# Fitting a helical minibinder to a Shewanella GFA family protein

How can a small helical protein grip a surface that mixes exposed backbone, opposite charges and hydrophobic side chains? That is the problem at this site on a GFA family protein from an unclassified Shewanella. The target's strands present Gln3, Ser5, Ile12 and Leu52, and its loops present Cys6 to Lys10 and Asp100 to Lys102. Every structure and every verdict on binding here is computed rather than measured.

Target sequence: MHQGSCLCGKIIFQIESEPVAVSNCHCNMCQKQHGAAFATYARFKRSQVNYLSGEDKLAVYQSSDNVQRKFCAGCGANIEWGYCSGEYAIWVAMALGLFDTKLVPETVKELHKDTQVSWWKSASEIT

Starting binder, 63 residues: GVSDRLVAEVERYLEENYPRMARLLKKSYVRYHYLTIIARAIVEGEDPEKYIKIFYSMLEAQA

Structure prediction before any mutation:
Amino acid sequence: MHQGSCLCGKIIFQIESEPVAVSNCHCNMCQKQHGAAFATYARFKRSQVNYLSGEDKLAVYQSSDNVQRKFCAGCGANIEWGYCSGEYAIWVAMALGLFDTKLVPETVKELHKDTQVSWWKSASEIT
Amino acid sequence: GVSDRLVAEVERYLEENYPRMARLLKKSYVRYHYLTIIARAIVEGEDPEKYIKIFYSMLEAQA
């Protein structure tokens, strides 16, 4: 069981399963949305995500016809990334930085490294 | 918003009224985060006991 909260604490959730995948997304949209070198997401089935408080405080940005990005209307913390419709709409990606439980993935996938920022390098790349 | 003095007062309240939660919280890397949220509930007129109970349950699950 995993648990998380936004920066202001108005949004609190728990998830009864382990994530099916964890990824670092280096695309420009993730860089813009998070103000960061990449965004780290953990993917779960939507049916496993239970909002304990503040679901009504989620604001939605429709970043494309089929992609919604949800964030806390109070503090701006990025919460969810997901598809609105189609076969992948049963999945939701939760921003990994929100988690208050230890979530140690066996592997982390690197997505869109072709647009990786020039000012950040992993520990293995520094030496 | 939330002052460091109010955060300290919240922690003292937990030590006095929820001693097991306070011990779990002191060892947790989310300590400042949860204390700040409880303090902000007070500032904004929300019920701080709602957040205390939720976070106590979450800390027990993390232990």

The binder's helix 3 lies against the target's loops, while helix 4 covers the target's Ile12. Each trial mutates the binder, building on the best design so far, and is compared with that design.

## Helices 3 and 4 and the loop between them

Q: In trial 1, is His33Arg + Glu46Asp predicted to harm or help the complex?

A: Harm it. On helix 3, Arg33 keeps histidine's hydrogen bonds to the target's Ser5 and Cys6 backbone, and trades packing on Leu7 for a salt bridge to Asp100. In the loop, Asp46 forms a salt bridge with the target's Lys10, which Glu46 only grazes. The binder's Arg40, however, loses its hydrogen bond to the target's Cys8 backbone. That loss may contribute, but the contacts do not clearly explain the decline.

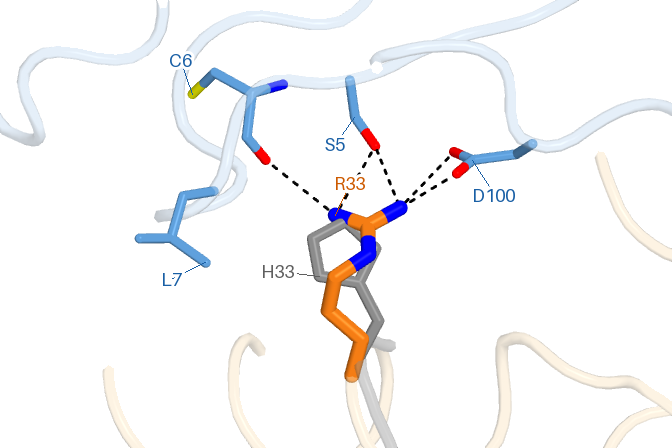
His33Arg beside the target's Ser5, Cys6, Leu7 and Asp100, with the old side chain gray, the new one orange and target residues blue. Only one of the repeated predictions is pictured each time, with dashes for its possible hydrogen bonds; the description keeps to bonds found in a majority of the models.

Q: Does trial 2, Val30Ile + Glu46Tyr + Tyr51Pro, raise predicted binding?

A: No, it lowers it sharply, leaving no reliable docked structure. Val30 originally rests on the target's Asp100, and Tyr51 on its Ile12. Proline removes that ring and tends to disrupt helices, making it a suspect in helix 4, but the added bulk at positions 30 and 46 could also matter.

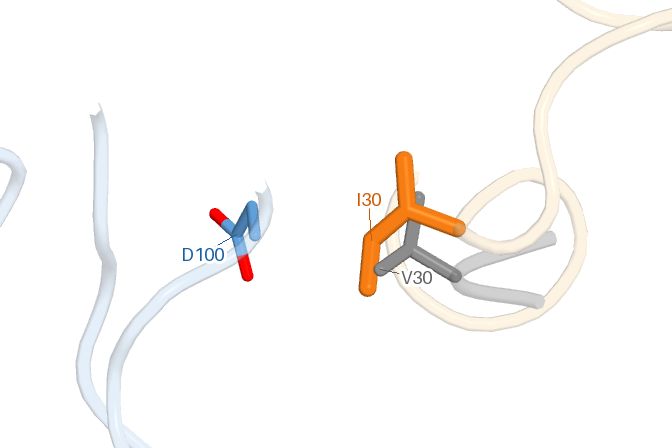
Val30Ile beside the target's Asp100.

Q: For trial 3, is Ile54Phe + Phe55Ala + Gln62Met predicted to bind better, worse or the same?

A: Far worse, and the binder's placement becomes uncertain. Ile54 and Phe55 both start against the target's Ile12, and Gln62 against its Thr101. Enlarging one side chain while shrinking its neighbour may spoil the fit of helix 4.

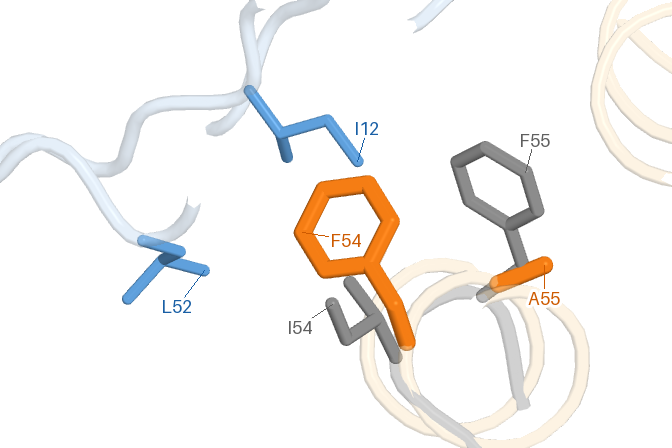
Ile54Phe + Phe55Ala laid onto the earlier design's pose, near the target's Ile12 and Leu52.

Q: Could you say whether trial 4, His33Tyr + Lys50His + Phe55Met, is favourable for predicted binding?

A: No, unfavourable, with no dependable model of the complex. The mutations replace the binder's partners for the target's Ser5 and Cys6 (His33) and Ser53 (Lys50), plus a ring on Ile12 (Phe55). Tyrosine may be unable to reproduce histidine's bonding geometry, though no single mutation can be blamed.

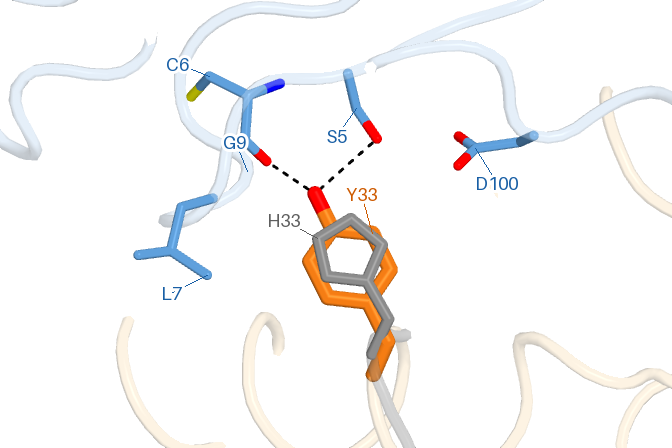
His33Tyr near the target's Ser5, Cys6, Leu7 and Asp100.

Q: Is trial 5, Glu44Asp + Tyr51Val + Phe55Met, harmful or helpful in the prediction?

A: Very harmful, and no convincing complex emerges. Aspartate shortens the side chain that forms a salt bridge with the target's Lys10, while the other mutations take aromatic rings away from its Ile12. Both charge pairing and packing may suffer.

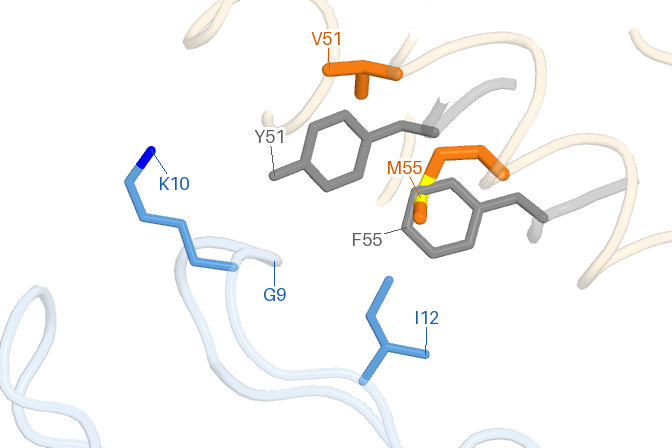
Tyr51Val + Phe55Met near the target's Gly9, Lys10 and Ile12.

Q: Does Glu46Phe alone, trial 6, strengthen predicted binding?

A: No, it weakens it greatly, and the docking becomes unreliable. Glu46 only brushes the target's Lys10, so lost contact explains little. The binder's loop may need a polar or acidic residue here, which would also fit the tyrosine variant in trial 2.

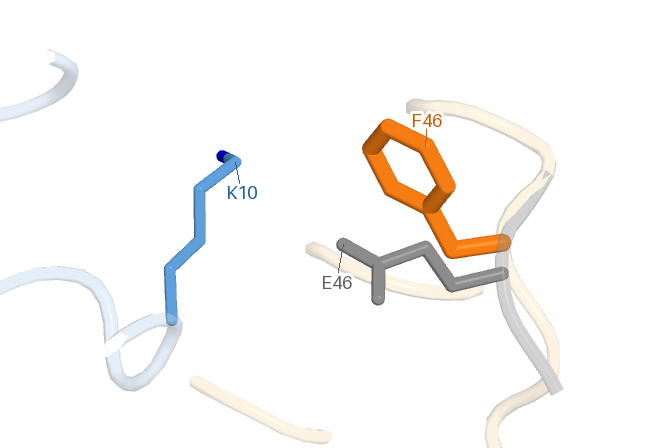
Glu46Phe beside the target's Lys10.

Q: Is trial 7, His33Arg + Ile42Val, expected to bind better, worse or the same?

A: Better, and both mutations are carried forward. Arg33 hydrogen bonds to the target's Ser5 and the backbone of Cys6 and Leu7, and forms a salt bridge with Asp100. Its long, positive side chain plausibly suits a place where backbone oxygens lie near an acid. The binder's Tyr34 moves from the target's Asp100 to a hydrogen bond with Gln3, and the binder's Ile37 leaves the target's Cys8.

Position 42, on helix 3, has no lasting target contact with either residue. Still, arginine also appears in the poorer trial 1, so the credit belongs to the pair.

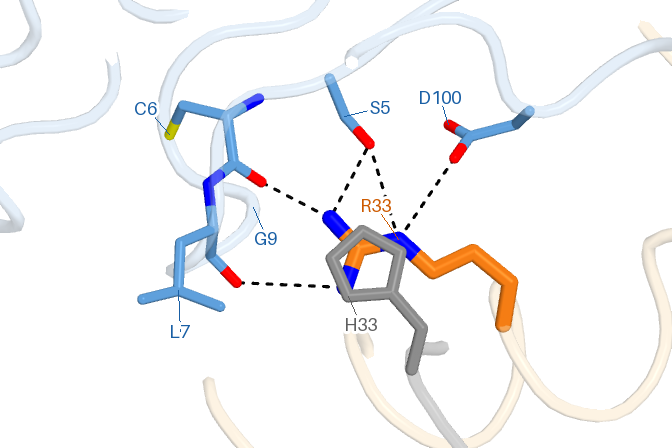
His33Arg among the target's Ser5, Cys6, Leu7 and Asp100.

Q: Would trial 8, Val30Ala + Arg33Asn + Arg40Asn, be a favourable change for predicted binding?

A: No, strongly unfavourable, with no trustworthy pose. All three side chains on helix 3 shrink. Alanine offers less surface to the target's Asp100, and Asn33 cannot form a salt bridge with it. Arg40 only skims the target's Cys8 beforehand, but its loss may count too.

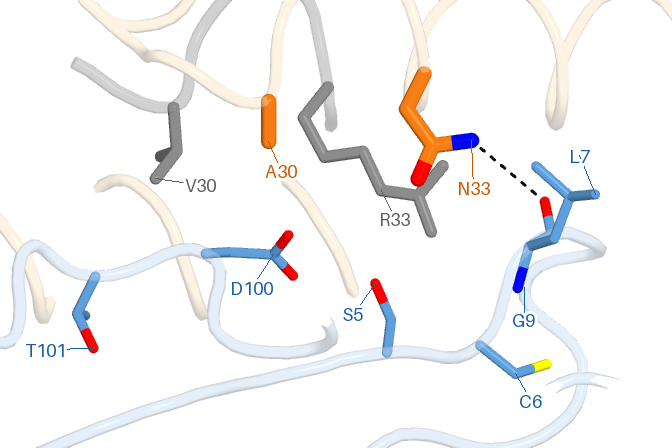
Arg33Asn + Val30Ala near the target's Ser5, Cys6, Leu7, Asp100 and Thr101.

Q: In trial 9, does Glu46Asp alone harm or help the modelled complex?

A: Neither; it is roughly neutral and is not adopted. Both acids make only glancing contact with the target's Lys10. Set beside the phenylalanine result, this suggests that polarity or charge matters more here than exact length.

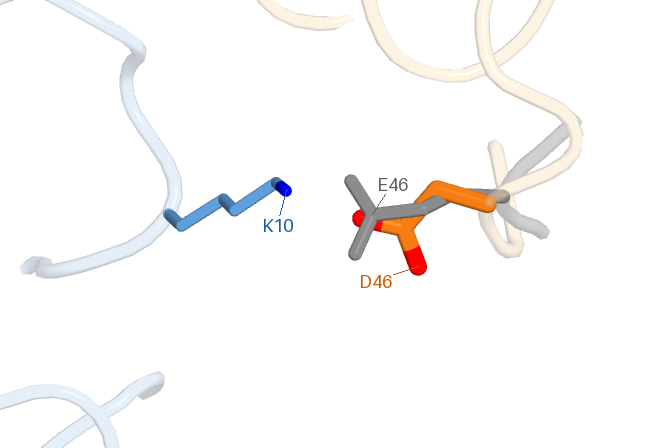
Glu46Asp beside the target's Lys10.

## The edges of the interface and the outlying positions

Q: Does trial 10, Tyr29Gln + Glu44Lys + Phe55Met, raise predicted binding?

A: No, it falls steeply, and the binder has no clear placement. Tyr29, in the loop before helix 3, loses the ring that lies on the target's Thr101 and Lys102, and Phe55 loses its ring on Ile12. Lys44 puts a positive charge where an acid paired with the target's Lys10, so repulsion is one plausible cause.

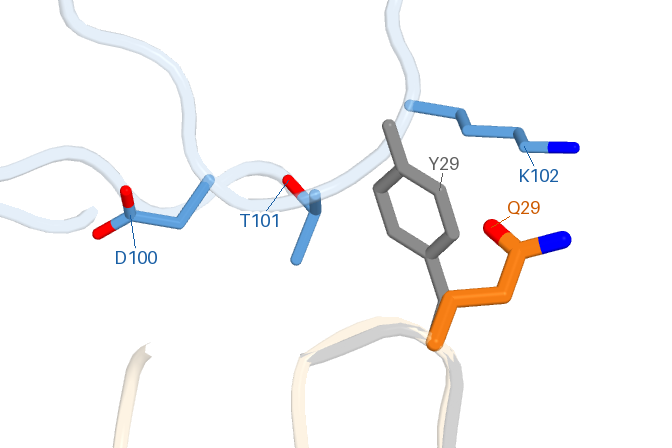
Tyr29Gln laid onto the earlier design's pose, near the target's Asp100, Thr101 and Lys102.

Q: Is trial 11, Arg33Thr + Phe55Met, better, worse or the same for predicted binding?

A: Much worse, without a credible bound structure. Threonine is uncharged and probably too short to link the target's Ser5, Cys6 and Leu7 with Asp100. However, Phe55Met, beside the target's Ile12, has featured in several poorer variants and never alone, so it may share responsibility.

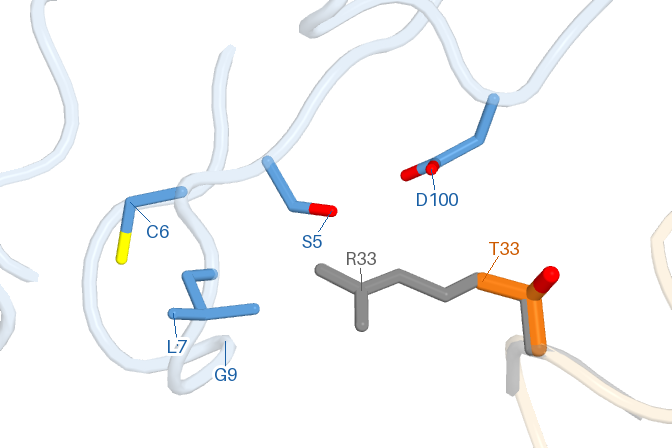
Arg33Thr laid onto the earlier design's pose, near the target's Ser5, Cys6, Leu7 and Asp100.

Q: Can you say whether Lys50Gln, trial 12, is predicted to be favourable?

A: No, unfavourable. Lys50 on helix 4 hydrogen bonds to the target's Ser53, whereas glutamine finds no steady partner. The effects spread: the binder's Tyr29 and Tyr34 shift to the target's Asp100, leaving Lys102 and Gln3 respectively, and Arg33 loses its bond to the target's Leu7 backbone. The cost may come from this wider resettling.

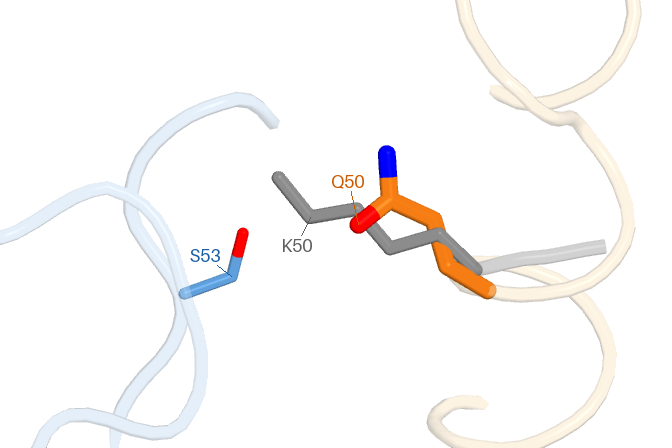
Lys50Gln beside the target's Ser53.

Q: Is Arg40Tyr, trial 13, harmful or helpful to the predicted complex?

A: Severely harmful, leaving the binding mode in doubt. Arg40 hardly contacts the target's Cys8 in this design, so its contacts do not explain the size of the drop. A rigid ring may fit poorly against that loop, or the arginine may support the binder's own structure.

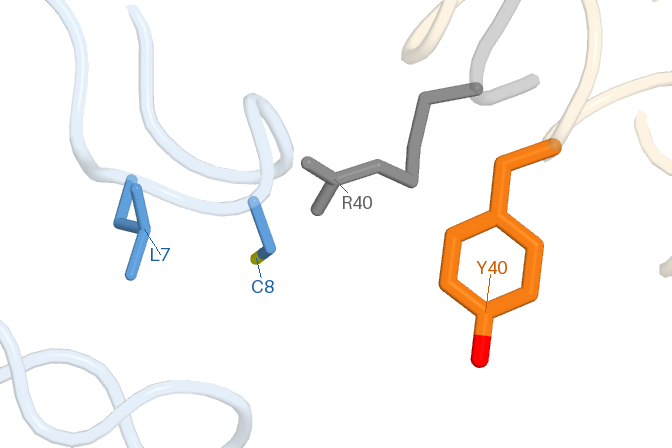
Arg40Tyr near the target's Leu7 and Cys8.

Q: Does Gln62Leu, trial 14, increase predicted binding?

A: It does, and the mutation is kept. Near the end of helix 4, Gln62 only grazes the target's Met1, whereas leucine packs against Met1, Gln3 and Thr101. The binder's Met58 also gains a backbone hydrogen bond with the target's Gln3 and packing on Ile12 and Leu52. Leucine probably suits the nonpolar portions of its neighbours and helps seat the helix on the strands.

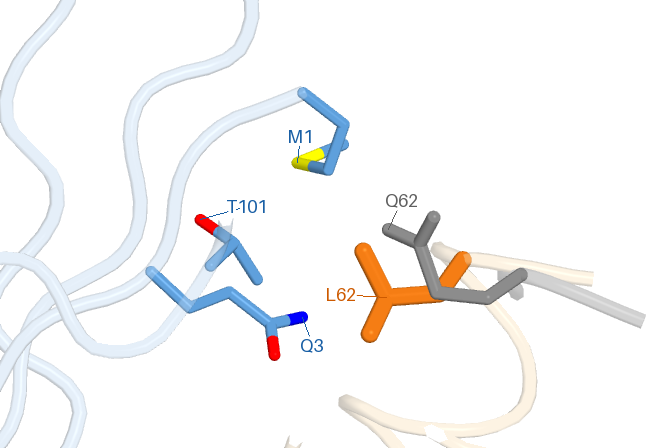
Gln62Leu among the target's Met1, Gln3 and Thr101.

Q: Is trial 15, Tyr32Arg + Glu46Asp + Phe55Ile, predicted to bind better, worse or the same?

A: Better, and all three mutations are carried forward. Position 32 on helix 3 makes no steady contact before or after. Asp46 gives up a salt bridge that Glu46 has by now formed with the target's Lys10, and Ile55 no longer packs on its Ile12. The binder's Lys50 also loses the target's Ser53, while Tyr29 gains a hydrogen bond to the target's Lys102 backbone. These mostly lost contacts do not explain the gain, but they suggest that neither the ring at 55 nor the bond from Lys50 is essential.

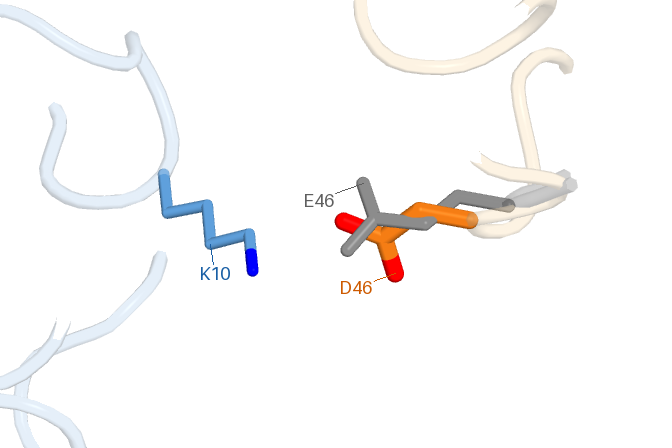
Glu46Asp beside the target's Lys10.

Q: Is trial 16, Gly1Ser + Arg12Lys + Thr36Arg, a favourable change in the prediction?

A: It is neutral, so the best design so far stays. These positions lie at the binder's N-terminus, on helix 1 and on helix 3. None touches the target consistently before or after, which probably explains the flat result.

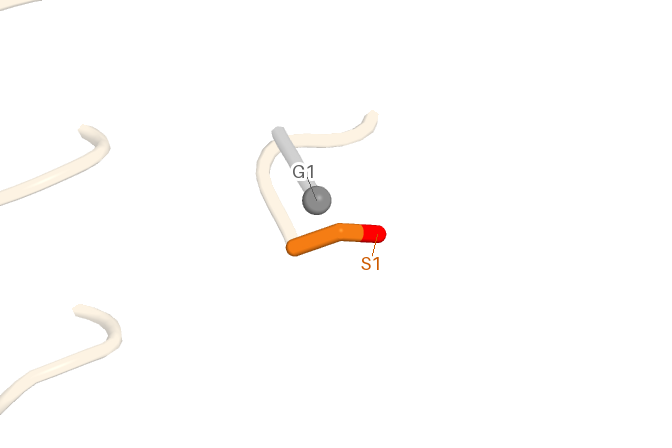
Gly1Ser, with no target residue close enough to be drawn.

## The binder's face toward the target's loops

Q: In trial 17, is Tyr29Leu + Tyr34Lys + Glu44Gly expected to harm or help the complex?

A: Harm it badly, with no well-defined docking. Tyr29 lies on the target's Thr101 and Lys102, and Tyr34 bonds to Gln3 while packing on Asp100. Neither replacement offers a ring or a hydroxyl. Glycine also removes the salt bridge to the target's Lys10 and may loosen helix 3.

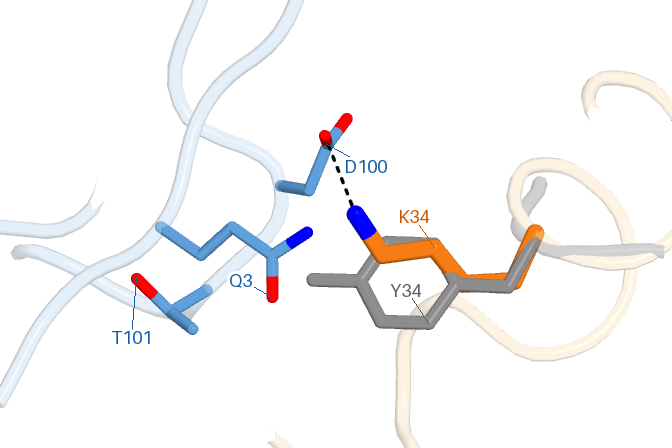
Tyr34Lys near the target's Gln3, Asp100 and Thr101.

Q: Does trial 18, Tyr29Asp + Arg33Leu + Arg40Trp, raise predicted binding?

A: No, it lowers it drastically, and the pose is uncertain. Leucine cannot supply Arg33's hydrogen bonds or salt bridge. Asp29 brings negative charge near the target's Asp100, and bulky tryptophan replaces an arginine that now bonds to the target's Cys8 backbone. Any of these could contribute.

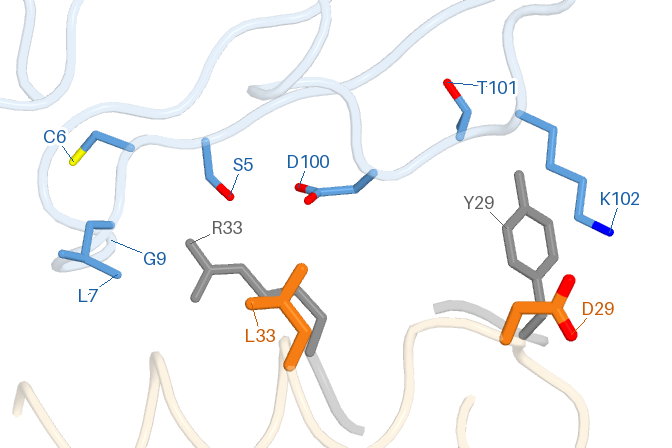
Arg33Leu + Tyr29Asp near the target's Ser5, Cys6, Leu7, Asp100 and Lys102.

Q: Is Tyr34His, trial 19, better, worse or the same for predicted binding?

A: Far worse. Tyr34 hydrogen bonds to the target's Gln3 and packs on Asp100, while histidine holds neither contact. Although it is also aromatic and polar, it is probably too short to span the two.

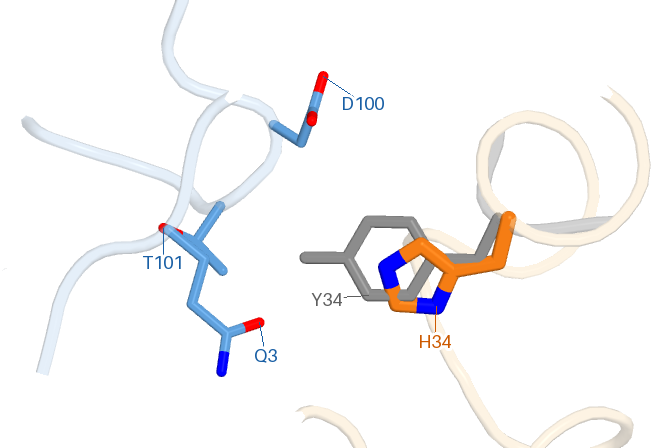
Tyr34His near the target's Gln3, Asp100 and Thr101.

## The whole interface

The best design overall comes from trial 15 and carries Tyr32Arg + His33Arg + Ile42Val + Glu46Asp + Phe55Ile + Gln62Leu. It is predicted to bind far better than the starting design, with a confidently modelled interface.

Final binder: GVSDRLVAEVERYLEENYPRMARLLKKSYVRRRYLTIIARAVVEGDDPEKYIKIIYSMLEALA

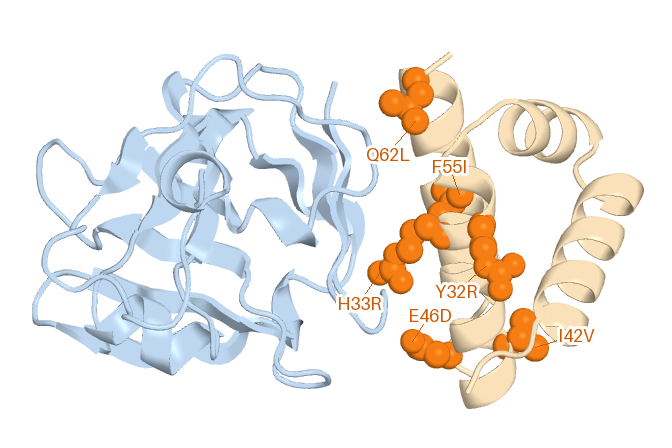
The final complex, with the target pale blue, the binder pale orange and side chains that differ from the start shown as orange spheres.

Against the target's loops, the predictions favor long polar side chains and tyrosine rings. The binder's Arg33 links the target's Ser5 and Cys6–Leu7 backbone with Asp100, Arg40 bonds to the Cys8 backbone, and Glu44 pairs with Lys10. The binder's Tyr34 spans the target's Gln3 and Asp100, while Tyr29 and Val30 cover Asp100 to Lys102 and Ile37 rests on Gly9. Single mutations support Tyr34 and Arg40; the case for the others rests on contacts and combined mutations.

Against the target's strands, the predictions favor hydrophobic packing from the binder's Tyr51, Ile54, Met58 and Leu62, which together cover the target's Gln3, Ile12 and Leu52. Leucine at 62 is the one gain traced to a single mutation.

The predictions favor keeping an acid at binder position 46 and lysine at 50, and avoiding aromatic rings at 40 and 46 and histidine at 34. With less certainty, they also discourage short or nonpolar residues at 33, loss of the glutamate at 44 and proline at 51.